The target is a bacterial CMD domain protein.

Target sequence: MDNIFKSIVVEASGISANHPLAAVLAGRGAVMQLTQASHDAALKPEPPGGLSHGERAALACRMARLNDEAALAKHYEAMIPEGSEPLFMADPLFIGGDDNRAKAILRHTDLVTTNPKQASEGDVSALRSAGILEPDIVRLSELIAFVGYQVRVVKGLKLMAKAT

Starting minibinder sequence: SQLEKFEKKGENIEKKGPITPGQVSQLTLEVYPYVEKNYKKESPQEFLDFVELFLKYVMKFLQ

A model of the two together, with the target as the first chain:
Amino acid sequence: MDNIFKSIVVEASGISANHPLAAVLAGRGAVMQLTQASHDAALKPEPPGGLSHGERAALACRMARLNDEAALAKHYEAMIPEGSEPLFMADPLFIGGDDNRAKAILRHTDLVTTNPKQASEGDVSALRSAGILEPDIVRLSELIAFVGYQVRVVKGLKLMAKAT
Amino acid sequence: SQLEKFEKKGENIEKKGPITPGQVSQLTLEVYPYVEKNYKKESPQEFLDFVELFLKYVMKFLQ
Repeated sequence: MDNIFKSIVVEASGISANHPLAAVLAGRGAVMQLTQASHDAALKPEPPGGLSHGERAALACRMARLNDEAALAKHYEAMIPEGSEPLFMADPLFIGGDDNRAKAILRHTDLVTTNPKQASEGDVSALRSAGILEPDIVRLSELIAFVGYQVRVVKGLKLMAKAT
Repeated sequence: SQLEKFEKKGENIEKKGPITPGQVSQLTLEVYPYVEKNYKKESPQEFLDFVELFLKYVMKFLQ
């Protein structure tokens, strides 16, 4: 039996097997296990396409930082190859420097993470103008959607843990 | 119920085509403020029902 308390969302929420919520989470183990499988599919797909595993980890770290989820951000930071170029994308204060591809990716990531209703077709066109191919626009959007979901699972578990 | 309301919203989106990752991002951010405001009235099971709803959409685009 898989240990759901090793799953990233449960660890990031600080919920141990001793917590009053443990039985509730164990009773919904399939949801927890599928959330963890979705993490692996979003961060470590094979092949990664034009959005590398290192870039996915760095962007996920960035998104966790934008949402004030420090434990989740630490998890994703550890997944970034040390000394690699994607590491710069993890810092929300960096907006891409002179790299037009990075600028477009980071702008879109930050917009959808913090204000998805303000995202428009013009924002997708900016990705195309920076030379990002349609399959990679989809890959980026899928990563952003997963991390947005994951962050809300963590935030909600923290709230439920405090109320218990 | 609020869960049924959000299920219907997702179903209405899907009537026009497969729900996109951008639509999932938007819907997630629309729903979570309700959860945050009402978490003391919502049971942990009800929260996990919301989680399962969104997991269904996430799994459709993450193979």

All structures and binding outcomes here are computed predictions, untested by experiment.

What happens when the starting design, our first reference, takes Y32F in helix 2 with L48E and V58I in helix 3?

Result: The mutant is a far poorer predicted binder. It cannot be placed reliably on the target, so its contacts are unknown. Binder Leu48 had rested against target Leu25 and Arg28, and a charge there may be costly, but the three mutations cannot be separated.

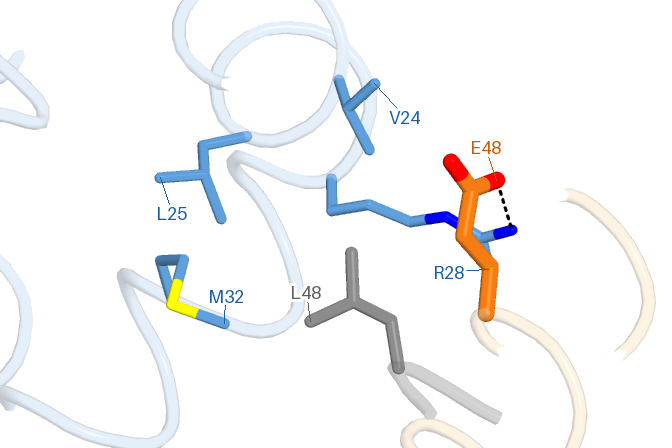
L48E beside target Val24, Leu25, Arg28 and Met32, with the old side chain gray, the new one orange and target residues blue. These views use one predicted model apiece and draw its polar contacts as dashes; only those that persist from model to model count as bonds in the text.

What does E42I do in a binder loop?

Result: It gives a better predicted binder, which becomes the reference. Both glutamate and isoleucine only graze target Met160, so direct contacts explain little. Elsewhere, binder Val24 now meets target Ala145, and binder Gln45 meets target Val24.

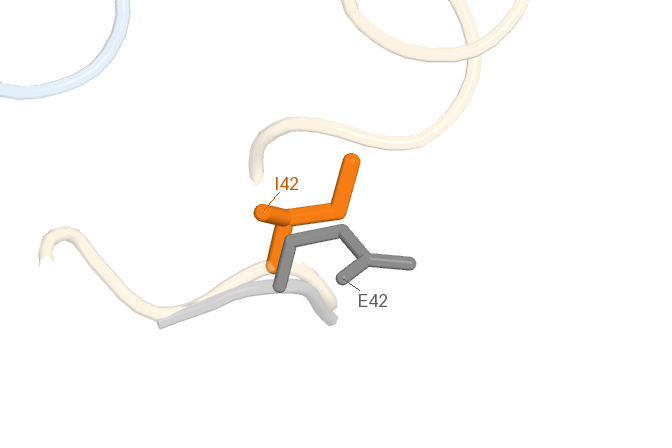
E42I, with no target residue near enough to draw.

With Ile42 carried forward, how do P44L, V58N and M59W fare in helix 3?

Result: Predicted binding is about the same, and the reference stays. Binder Leu44 keeps target Leu21 and adds Val24, Leu25 and Met160. Binder Asn58 hydrogen-bonds to the backbone of target Phe146, while the tryptophan reaches beyond target Leu34 to Ala37 and Ser38. Extra contacts need not improve a design.

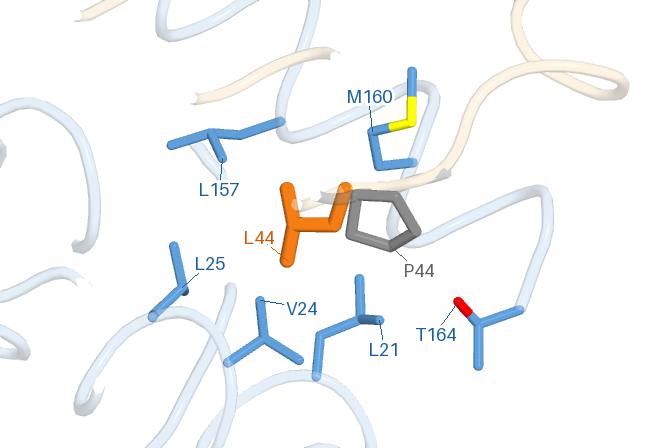
P44L among target Leu21, Val24, Leu25 and Met160.

What if F61K puts a lysine near the end of helix 3?

Result: This is a much poorer predicted binder. The phenylalanine lay against target Glu142 and Ala145, whereas the lysine scarcely reaches Glu142 and forms no salt bridge. It seems to give up a hydrophobic surface without gaining a charge pair.

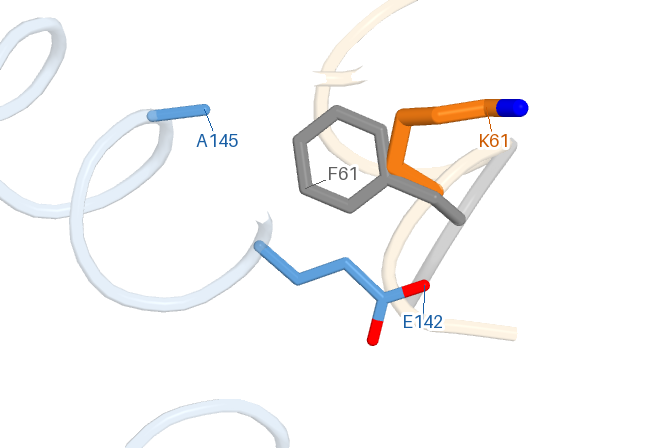
F61K near target Glu142 and Ala145.

How does a shorter side chain, L55V, affect the middle of helix 3?

Result: The mutant is a comparable predicted binder and is not kept. Valine retains target Leu34 and Tyr149 and exchanges Val31 for Thr35, suggesting that this patch accepts a smaller hydrophobic group.

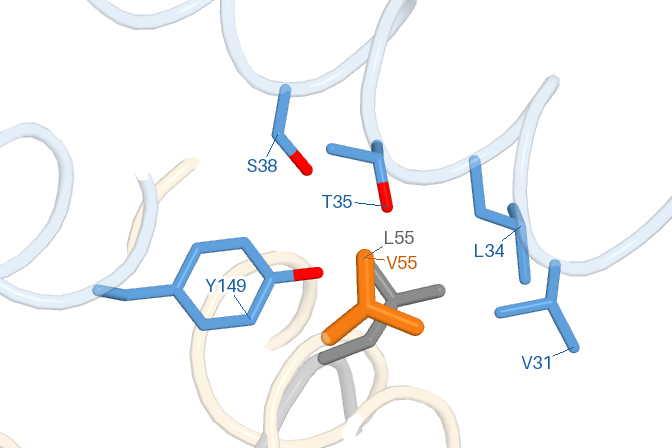
L55V with target Val31, Leu34, Thr35 and Tyr149.

What comes of removing a hydroxyl from helix 2 with Y39F?

Result: Predicted binding is essentially unchanged, as is the reference. Either ring sits against target Leu159 and Ala163, so the hydroxyl appears dispensable.

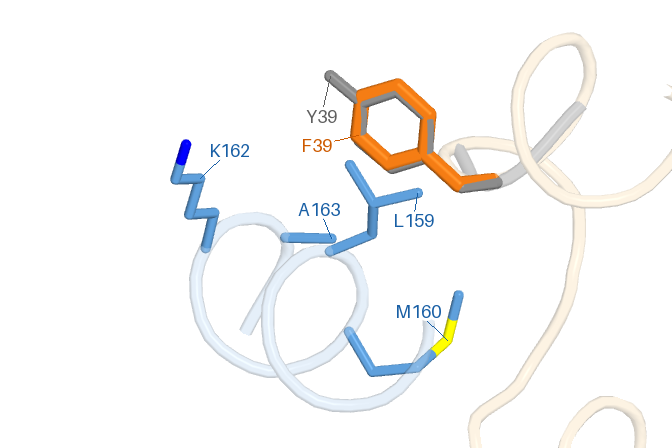
Y39F beside target Leu159 and Ala163.

How does the design respond to P21K in helix 2?

Result: It becomes a far poorer predicted binder. Proline fitted against target Ser141 and Glu142, while lysine only brushes Ser141. The compact, rigid ring may supply both a close fit and a suitable backbone shape.

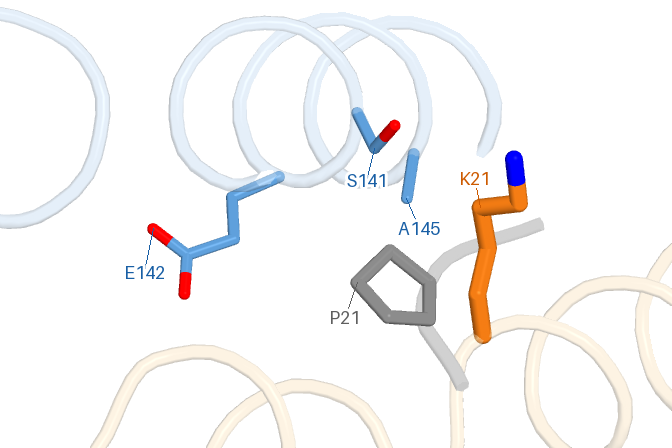
P21K near target Ser141, Glu142 and Ala145.

What about a charge in the middle of helix 3, through L55K?

Result: A poorer predicted binder emerges. Lysine still touches target Val31 and Leu34 but loses Tyr149, which both leucine and valine reach. This largely nonpolar patch probably prefers an uncharged partner.

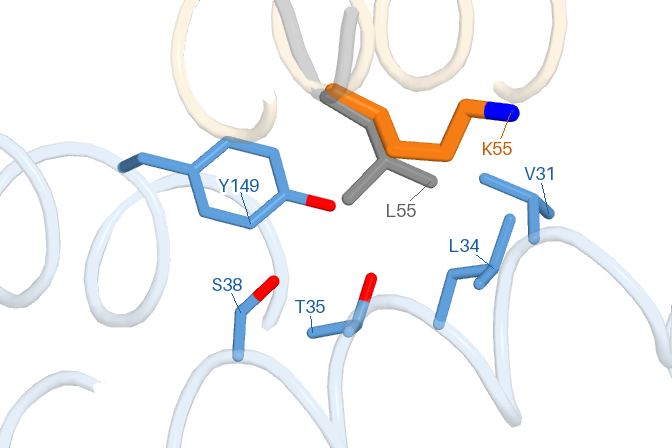
L55K with target Val31, Leu34 and Tyr149.

What follows from combining Y32Q, I42V and L48N?

Result: Together they make a much poorer predicted binder. Binder Gln32 keeps target Arg152 and Lys155, adding a hydrogen bond to the former, and binder Val42 remains marginal to the interface. Binder Asn48 loses target Leu25 and the backbone hydrogen bond to target Arg28, a plausible but unisolated cause.

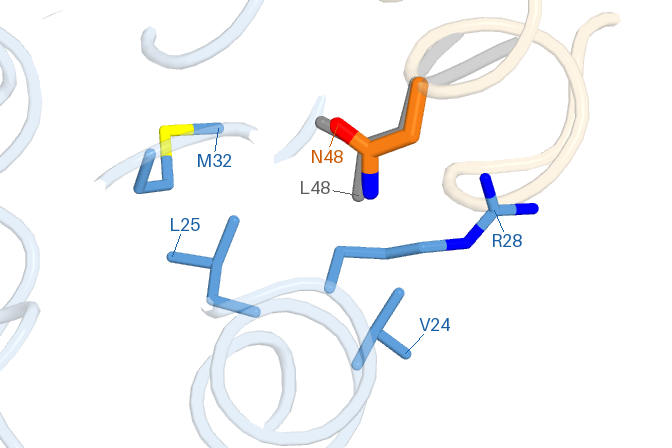
L48N beside target Leu25 and Arg28.

Does T28I, a more hydrophobic residue in helix 2, change the prediction?

Result: This is a similar predicted binder, so the reference stands. Isoleucine keeps the threonine's contact with target Arg152 and adds Tyr149, while binder Val24 loses target Ala145.

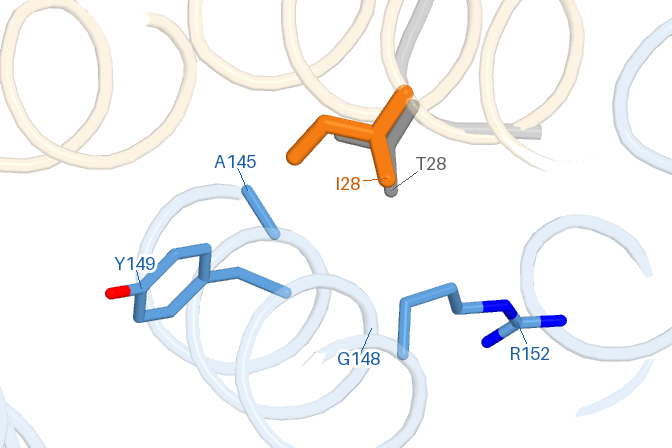
T28I with target Tyr149 and Arg152.

How do Y39F, F47Y and F61N, all at aromatic positions, play out?

Result: The combination is a poorer predicted binder. Binder Tyr47 hydrogen-bonds to the backbone of target Arg152 and Val153, but binder Asn61 loses target Ala145 and hardly meets Glu142. Since Y39F alone is neutral, suspicion falls on the other two mutations.

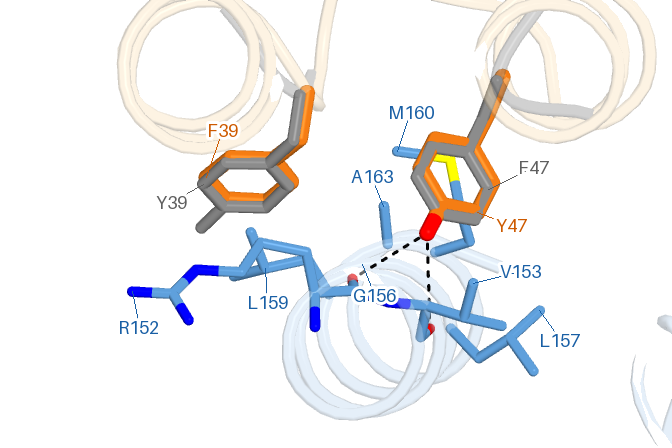
F47Y and Y39F along target Arg152, Val153, Leu157, Leu159, Met160 and Ala163.

What is the effect of Y39N, F54D and F61V?

Result: They yield a poorer predicted binder. Binder Asp54 stays against target Tyr149 and gains a salt bridge to Arg152. However, binder Asn39 only skims target Leu159, Met160 and Ala163, and binder Val61 has little contact left. Lost packing may outweigh the new charge pair.

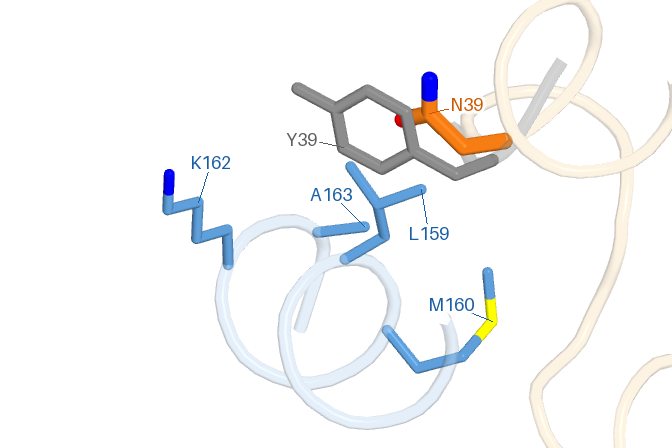
Y39N near target Leu159, Met160 and Ala163.

Suppose three hydrophobic side chains grow, with P21I, L29F and L48F: what then?

Result: The mutant is a far poorer predicted binder. Binder Ile21 trades target Glu142 for Val112, Ile144 and Ala145, and binder Phe29 loses target Arg152. Binder Phe48 adds target Val24, Met32 and Leu157, while its neighbour Phe47 loses target Val153. The added bulk may disturb the fit, though no single mutation can be blamed.

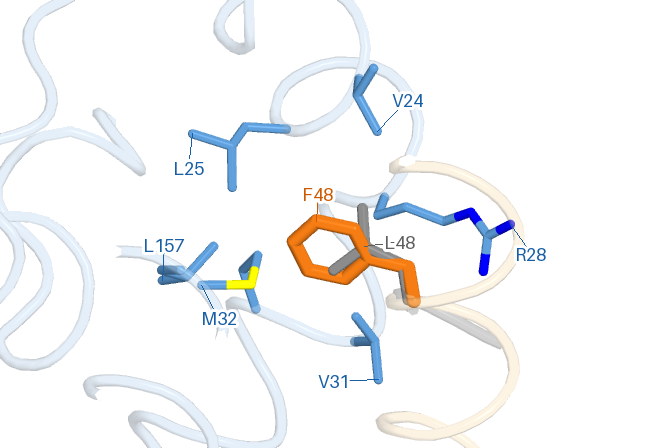
L48F among target Val24, Leu25, Arg28, Met32 and Leu157.

How does helix 3 take a large ring, V58W?

Result: Predicted binding stays about level, and the mutation is not carried forward. Tryptophan keeps target Tyr149 and adds Ala145 and Phe146. Losses elsewhere may offset this, including the contact between binder Pro21 and target Ser141.

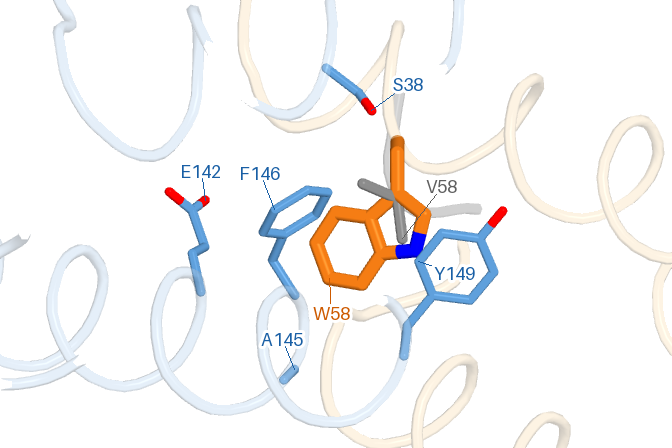
V58W beside target Ala145, Phe146 and Tyr149.

Where do V24A, Y32F and M59N leave the design?

Result: They leave it a poorer predicted binder. Binder Ala24 no longer reaches target Ala145, while the phenylalanine keeps target Arg152 and Lys155 and the asparagine keeps target Leu34. Several neutral mutants also lose that Ala145 contact, so the contacts offer no clear explanation.

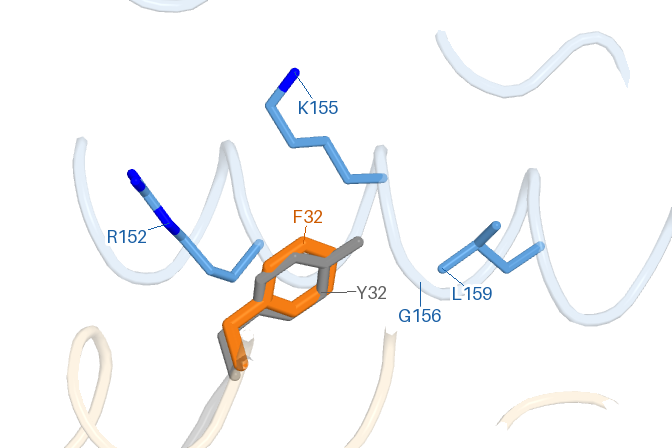
Y32F with target Arg152, Lys155 and Leu159.

What do Y39F, L48F and F61Y do together?

Result: They produce a much poorer predicted binder. The rings at binder positions 39 and 61 keep their partners. Binder Phe48 again spreads across more of the target, and binder Phe47 again loses target Val153. This repetition suggests that phenylalanine is too bulky at 48, although the new hydroxyl at 61 could contribute.

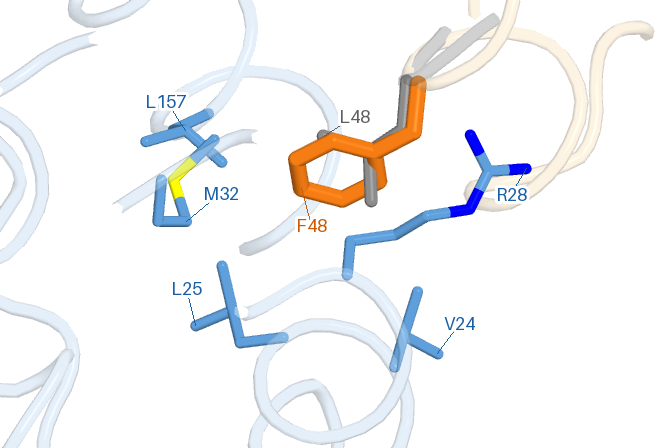
L48F with target Val24, Leu25, Arg28, Met32 and Leu157.

How does a mutant carrying P21N, Q45Y and V51S compare?

Result: It is a far poorer predicted binder. Binder Asn21 keeps target Ser141 but loses Glu142, and binder Tyr45 holds target Arg28 by a backbone hydrogen bond in place of the glutamine's bond. Binder Ser51 scarcely meets target Tyr149 and Val153, where valine sat snugly. Any of these could matter.

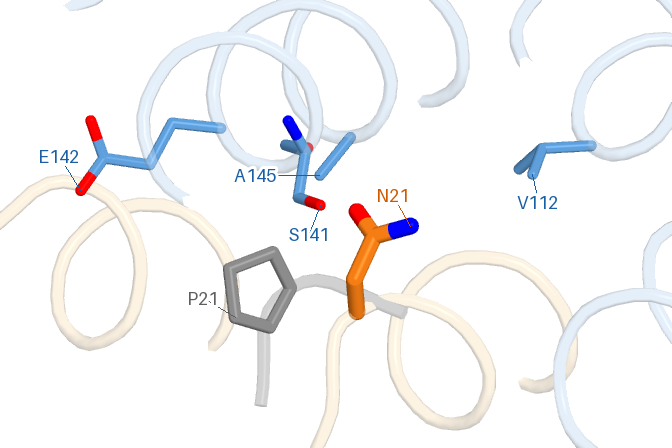
P21N near target Ser141 and Glu142.

What happens with L29E in helix 2 and F54L and F61I in helix 3?

Result: This mutant is a better predicted binder and becomes the reference. Binder Glu29 keeps target Pro116 and replaces leucine's packing against Arg152 with a salt bridge, while binder Leu54 preserves the contact with target Tyr149. Binder Ile61 only grazes target Glu142 and Ala145, so close packing there is not essential in this combination. The salt bridge is a plausible source of the gain, but no mutant isolates it.

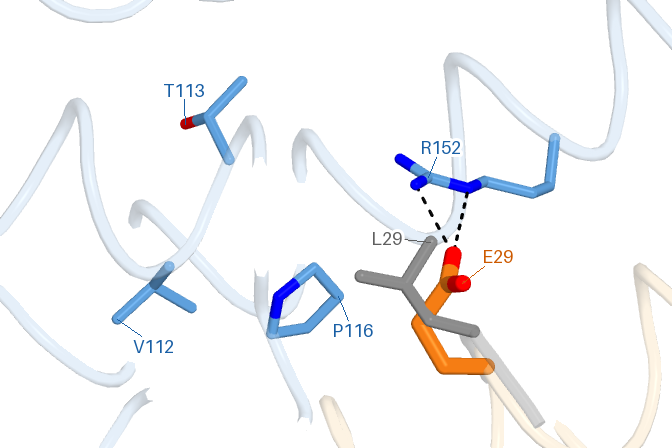
L29E beside target Pro116 and Arg152.

The best design overall carries L29E, E42I, F54L and F61I, and is a far better predicted binder than the start.

Final sequence: SQLEKFEKKGENIEKKGPITPGQVSQLTEEVYPYVEKNYKKISPQEFLDFVELLLKYVMKILQ

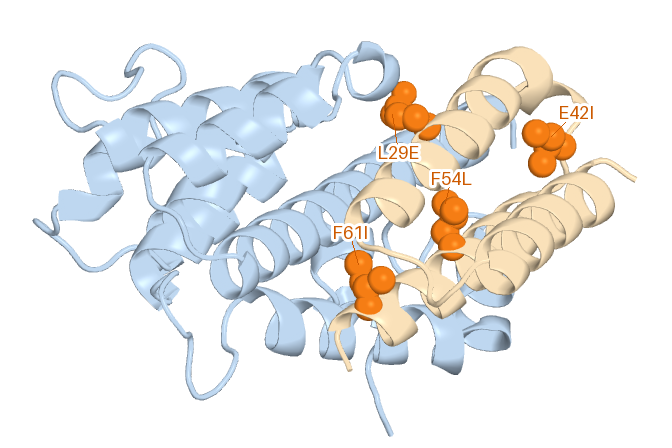
The final complex, with the target pale blue, the binder pale orange and side chains that differ from the start as orange spheres.

Against this target, the predictions favor a hydrophobic face on binder helix 3. Binder Phe47 covers target Gly156, Leu157 and Met160, and binder Leu48 meets target Leu25 and Arg28. Binder Val51, Leu54, Leu55 and Val58 gather around target Tyr149, while binder Leu62 reaches target Ala42 and Phe146. There is some freedom in size, since valine is tolerated at binder position 55 and tryptophan at 58.

Around that face, the favored design pairs acids with arginines: binder Asp49 and Glu52 with target Arg28, and binder Glu29 with target Arg152. It also has proline at binder position 21, isoleucine in the loop at 42, and aromatic rings at 32 and 39, which lie against target Lys155 and Leu159 respectively.

The predictions argue most directly against lysine at binder positions 21, 55 and 61. Every mutant replacing binder Leu48 also fares much worse, though always with other mutations present. Overall, they favor well-fitted hydrophobic side chains bordered by matched charges, and show no reward for bulk that merely adds contacts.